Researcher: The target is a GIY-YIG nuclease family protein from Myxococcota.

Target sequence: MQDARLAIPADNVMPQFTRWYRWADRREIPDGVSTDRVLAYGGVYLLAHFPRDLPAGPADHRAPAVFYVGEGSRLGRRWDQFARSGFRGLPGHSGGHTYRAWTAGAPGLRETLCVAALPIWFADEGDTDAPLSRARRFRLYLEQRILWDLVANPRGRGATLLNRK

Starting binder: MTKEELDKKLDKLHDDFASYASKKFNEMQDKIEENPDNPDELPEAIQEAYEEMQKFFEDYLKKFNKAWKAYLKKYDKQ

Predicted complex (target, then binder):
């Protein structure tokens, strides 16, 4: 994972994922370097279910429990879209619709949802929705890199992965 | 190189990356779903695809960083 953080100069690219947080606490996840929360940034995120204790330390993107890798130009907005689709069936997030269908037989599982974040922000560009921004291109690269690490790592082969083919 | 020329170059790198990486990911997922029962061994074909993709990711990142560093060097002064 540290190799993927790269020689690209970026003031706010975190060196590793945050630890795991309960989904209910997602708005309070600190960025670890400023007074902001990760929800204010663009970035990459991981979803998993942990019914009891959360794993210690920074989230391991290769863990078998990871079932979804996502990205967005503003994580808080992306997570709200996920919740609307995944819990309520409303439009906004295709991964959320897949999650809702996947968990339909076990709705109590949704209460164990956890998230970890990797905020990505470049000082010379800021967080932007521009389709051609450096930050967007880098988020999409990292999303794909992480997905490949998940499916090729033996621990990832035992995990369900909801990302669309 | 102008900012517009850089943006166009990075768009092409990204489009080539996204197209190829997504295609290969779907192919690998299909193979894994056909052979779910061996968690301690990575099938040789999947291992080869993963190694090929690691080289592809490294090449993409190298090109991305080189283009971006060249752009910053030209315009980064404050």

Modeller: Every structure and binding effect here is computed rather than measured.

Researcher: What does H14→D/N26→W/Y50→M/L61→Y do to the binder?

Modeller: It is predicted to destabilize the complex greatly, leaving no reliable pose. In the starting helices, H14 meets target L140, N26 meets K165, Y50 hydrogen-bonds to D149, and L61 lies against F138 and Y141. Lost bonding or crowding could be responsible.

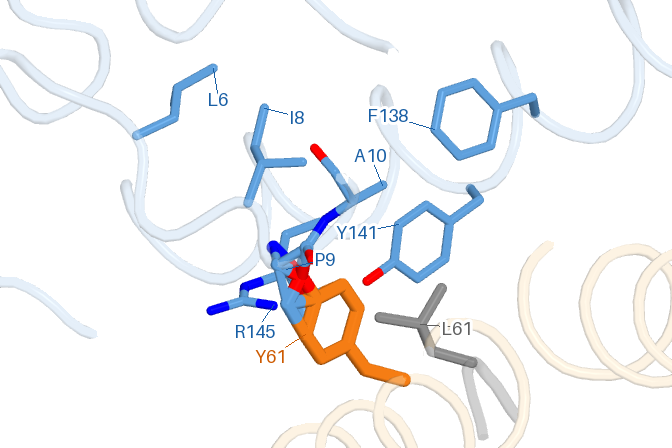
Binder L61→Y near target F138 and Y141, with the old side chain gray, the new orange and the target blue. These views use one predicted model apiece and draw its polar contacts as dashes; some don't hold up in repeat predictions, and the text doesn't count them.

Researcher: And A21→S/N26→H/Y60→F?

Modeller: Predicted stability is about unchanged, so the starting binder remains the working design. S21 gains hydrogen bonds to target Q144 and W148, while H26 loses the K165 contact. F60 still meets target Y141, suggesting the hydroxyl is dispensable.

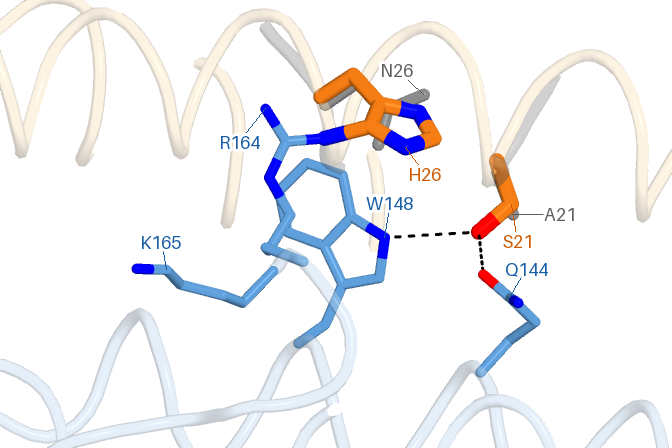
Binder A21→S/N26→H with target Q144, W148, R164 and K165.

Researcher: What about D11→E/F25→R/Y60→F/K74→A?

Modeller: This variant is predicted to stabilize the complex greatly and becomes the working design. In the first helix, R25 keeps phenylalanine's contacts with target L147, W148 and V151, loses L161 and hydrogen-bonds to Q144. Arginine's long stem and polar tip may suit this mixed surface, though its contribution isn't isolated. E11 gives up a salt bridge to target R137, F60 stays on Y141, and position 74 remains outside the interface.

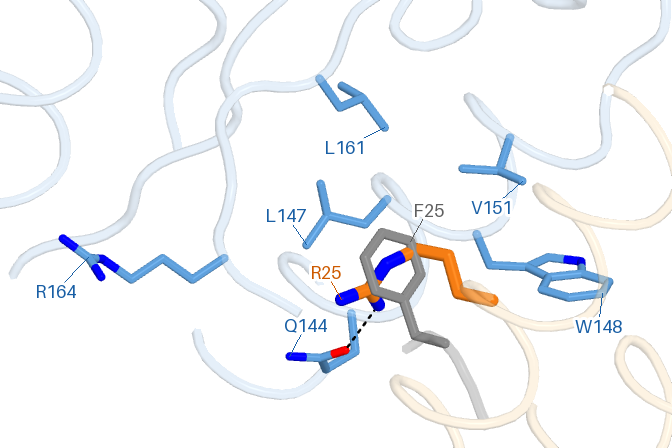
Binder F25→R with target Q144, L147, W148 and V151.

Researcher: How does Y50→K/F60→K/L61→V/Y71→R compare?

Modeller: The prediction is strong destabilization, so it is dropped. K50 adds hydrogen bonds to target N153 and the A152 backbone. Further along the second helix, however, K60 loses target Y141, V61 loses F138 and R71 loses L132. The new bonds apparently cannot replace that nonpolar packing.

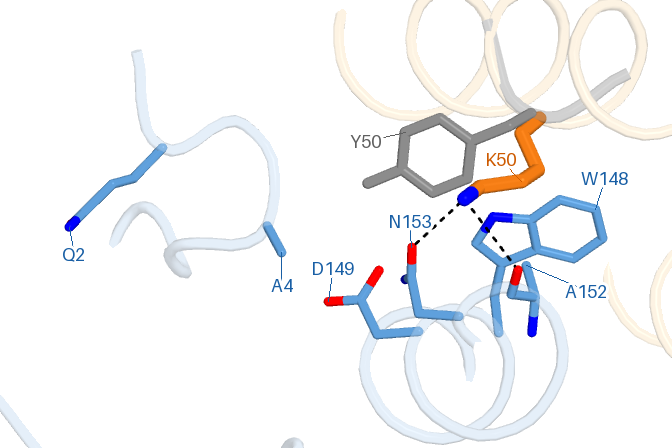
Binder Y50→K with target W148, A152 and N153.

Researcher: What happens with M28→S/N35→Q/P36→A?

Modeller: It is predicted to destabilize the complex severely, and its placement becomes uncertain. M28 covers target W148 and V151, which little serine probably cannot do. Binder loop positions 35 and 36 have no lasting target contact, though removing proline could loosen the turn.

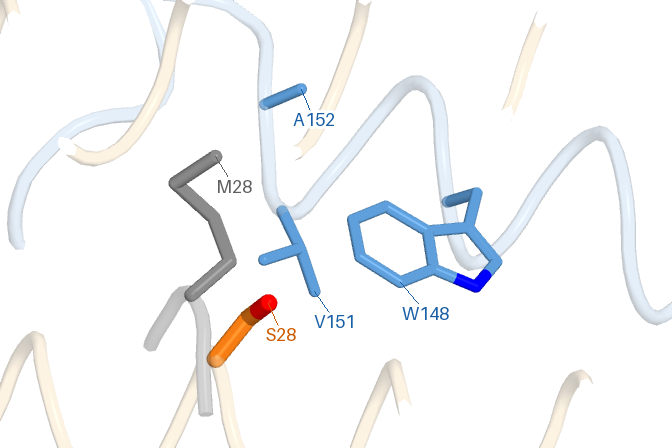
Binder M28→S with target W148, V151 and A152.

Researcher: And Q29→L/P36→W/M53→L?

Modeller: Heavy destabilization is predicted, again without a dependable pose. In the working design, Q29 touches target V151 and M53 rests on W148. Branched leucine may fit less well than flexible methionine, but the loop also loses its proline.

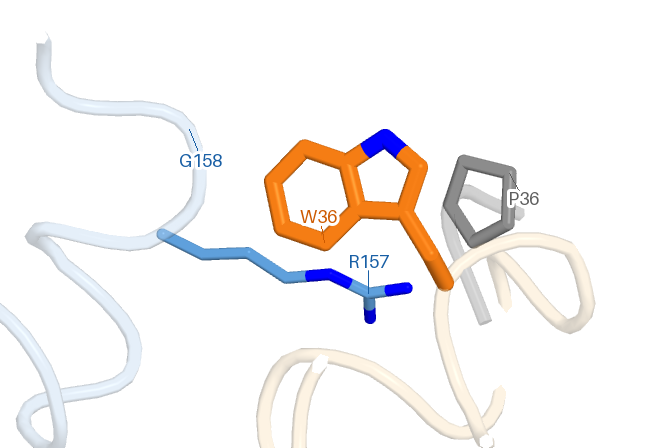
Binder P36→W, overlaid on the working design's pose, near target R157 and G158.

Researcher: What follows from F17→N/A18→I/A21→S/I32→V?

Modeller: The complex is predicted to be much less stable. I18 reaches target L140, and S21 hydrogen-bonds to Q144 and W148, but V32 loses R157 and N17 loses both Y141 and Q144. Removing the ring from the middle of the first helix is a plausible cause.

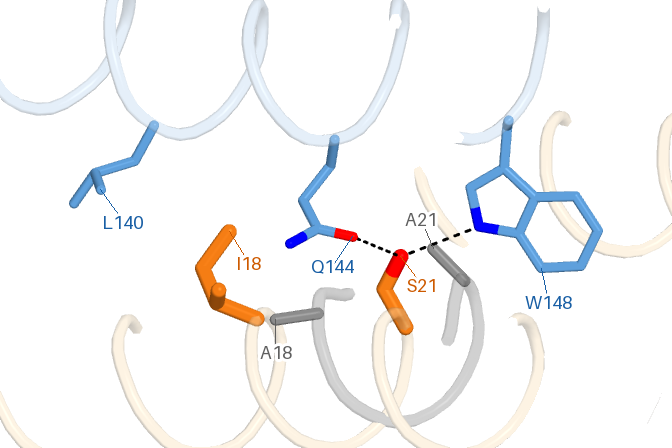
Binder A18→I/A21→S with target L140, Q144 and W148.

Researcher: How about E11→P/D37→E?

Modeller: That pair is predicted to destabilize the complex and is set aside. P11 gains contact with target L132, binder L61 loses F138, and loop position 37 stays unengaged. Proline cannot donate a backbone hydrogen bond, so it may disturb the first helix.

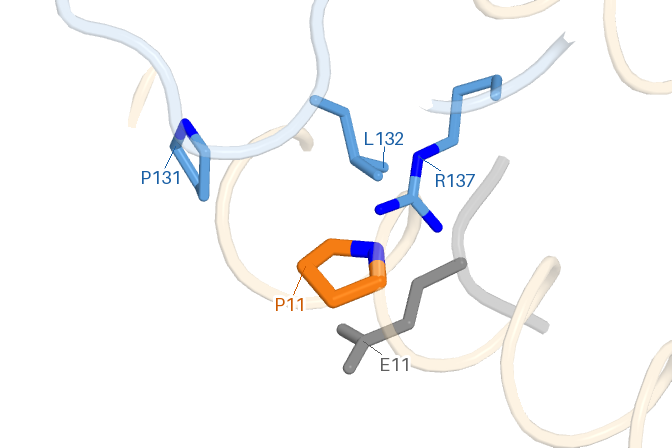
Binder E11→P with target P131, L132 and R137.

Researcher: What does D7→E/S22→I/Y50→A do?

Modeller: It is predicted to stabilize the complex, making it the working design. E7 keeps the contact with target L132. Where serine only grazed target Q144, I22 leans on K165, perhaps using lysine's hydrocarbon stem. A50 surrenders most of tyrosine's packing against target W148 and A152, so that ring seems unnecessary.

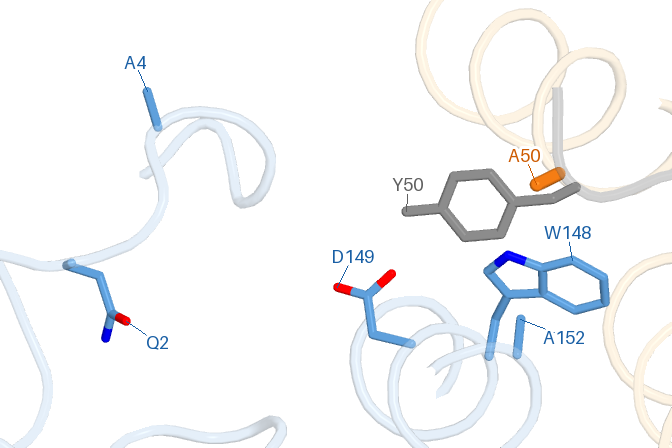
Binder Y50→A with target W148, D149 and A152.

Researcher: And E7→M/F17→E?

Modeller: A large destabilization is predicted, with no trustworthy pose. E7 had touched target L132, while F17 had covered Y141 and Q144. Replacing that ring with a carboxylate could be costly, because burying a charge strips away its water.

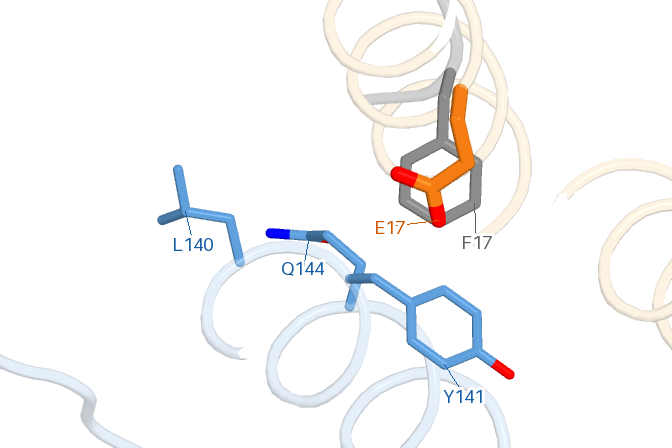
Binder F17→E with target L140, Y141 and Q144.

Researcher: What about H14→S/N26→H?

Modeller: These substitutions are predicted to stabilize the complex and join the working design. The smaller S14 keeps target R137 but releases L140. H26 hydrogen-bonds to the target's R164 backbone, where asparagine only brushed K165. That bond may help, though the earlier variant with H26 lacked it, so it seems to depend on context.

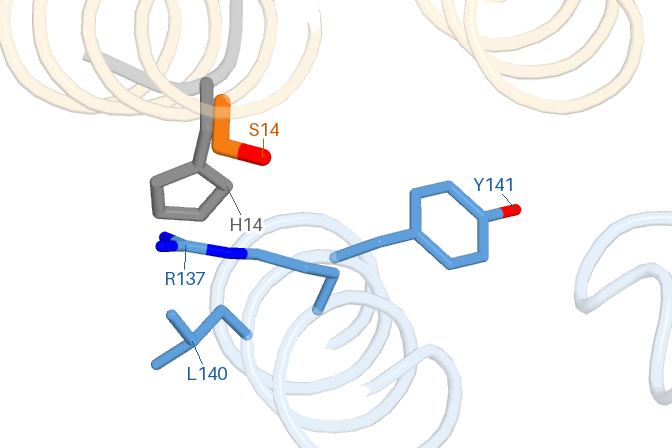
Binder H14→S with target R137, L140 and Y141.

Researcher: How does K24→N/D37→K/M53→Q fare?

Modeller: It is predicted to destabilize the complex sharply, and no clear pose emerges. K24 and D37 only skim target W148 and R157, respectively, whereas M53 sits against W148. A polar amide may cover that ring poorly, and K37 could repel R157.

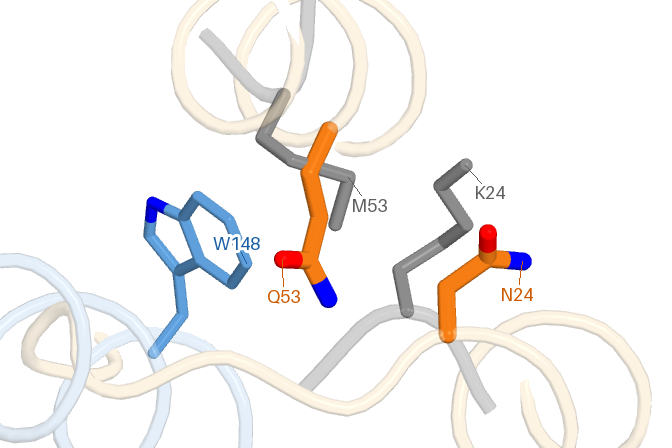
Binder K24→N/M53→Q, overlaid on the working design's pose, around target W148.

Researcher: And I46→S/M53→D/Q54→E/F57→Y?

Modeller: Predicted stability falls steeply, and the binder cannot be placed reliably. Along the second helix, I46 meets target A152, M53 meets W148, Q54 hydrogen-bonds to R145, and F57 spans Y141, R145 and W148. Making this largely nonpolar face more polar probably undermines its packing.

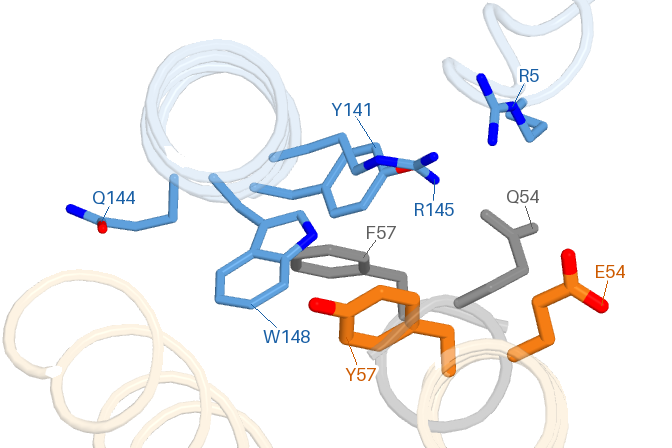
Binder Q54→E/F57→Y, overlaid on the working design's pose, with target Y141, R145 and W148.

Researcher: What comes of E7→Q/L10→I/A21→S/Q54→N?

Modeller: Little change in stability is predicted, and the working design stands. Q7 adds target P131, I10 gains L132, and S21 still touches Q144. The shorter N54 preserves the hydrogen bond to target R145, so either amide appears adequate.

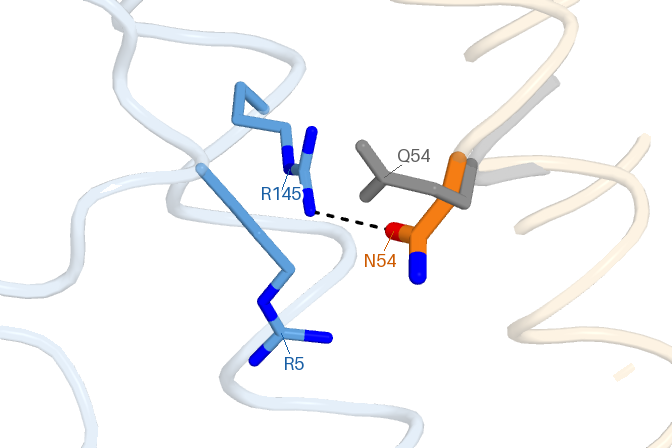
Binder Q54→N with target R5 and R145.

Researcher: What about E11→D/F17→Q/I32→L/M53→F?

Modeller: This variant is predicted to destabilize the complex greatly, and the binder shifts. D11 forms a salt bridge with target R137, but Q17 retains only Y141 and L32 nearly leaves V151. F53 still meets target W148, while binder I46 and A49 lose their contacts, possibly displaced by its bulk.

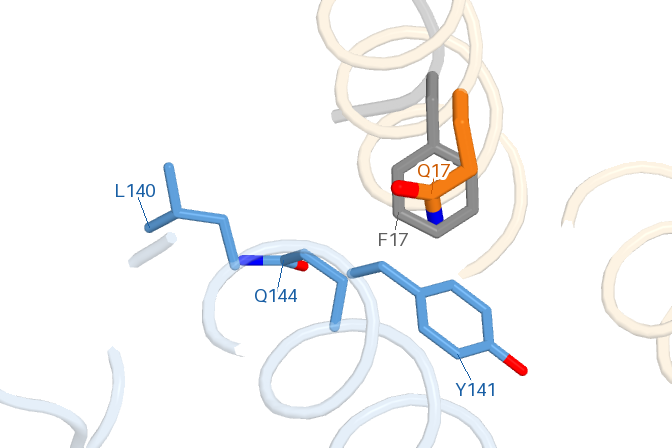
Binder F17→Q with target L140, Y141 and Q144.

Researcher: And E7→K/F17→M/K24→R/I32→V?

Modeller: Predicted stability stays about level, so it isn't adopted. K7 leaves target L132, V32 leaves V151, and R24 settles against W148. M17 keeps only target Y141, as glutamine did, so contacts alone don't explain their different outcomes. Methionine's nonpolar character may matter, or new binder contacts with target R137, including a salt bridge from D15, may compensate.

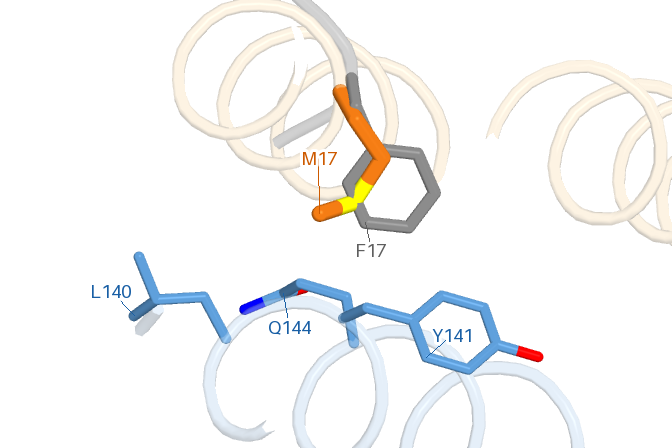
Binder F17→M with target L140, Y141 and Q144.

Researcher: Which design is best overall?

Modeller: The working design carrying D7→E/D11→E/H14→S/S22→I/F25→R/N26→H/Y50→A/Y60→F/K74→A. It is predicted to form a far more stable complex than the starting binder, with a confidently modelled interface.

Final binder: MTKEELEKKLEKLSDDFASYAIKKRHEMQDKIEENPDNPDELPEAIQEAAEEMQKFFEDFLKKFNKAWKAYLKAYDKQ

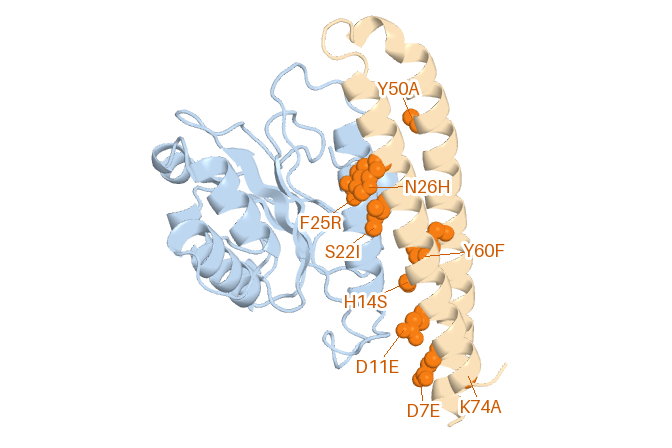
The whole final complex, with the target pale blue, the binder pale orange and substituted side chains as orange spheres.

Researcher: What does this target want from a binder?

Modeller: The predictions favor nonpolar cover along the target helix bearing Y141 and W148. Binder F17, F57, F60 and L61 surround Y141, while M28, M53 and F57 cover W148. Position 17 appears to need a sizeable nonpolar side chain, and every variant replacing M53 is predicted to be much less stable, though none changes it alone.

Around that core, they favor binder R25 reaching target Q144, I22 against K165, H26 bonding to the R164 backbone, and an amide at 54 facing R145. Small residues suffice at binder positions 14 and 50. These preferences are inferred from combined substitutions, as are the things to avoid: proline within the first helix, removing the loop's P36, and trading core packing for polar or charged groups, even when new hydrogen bonds appear.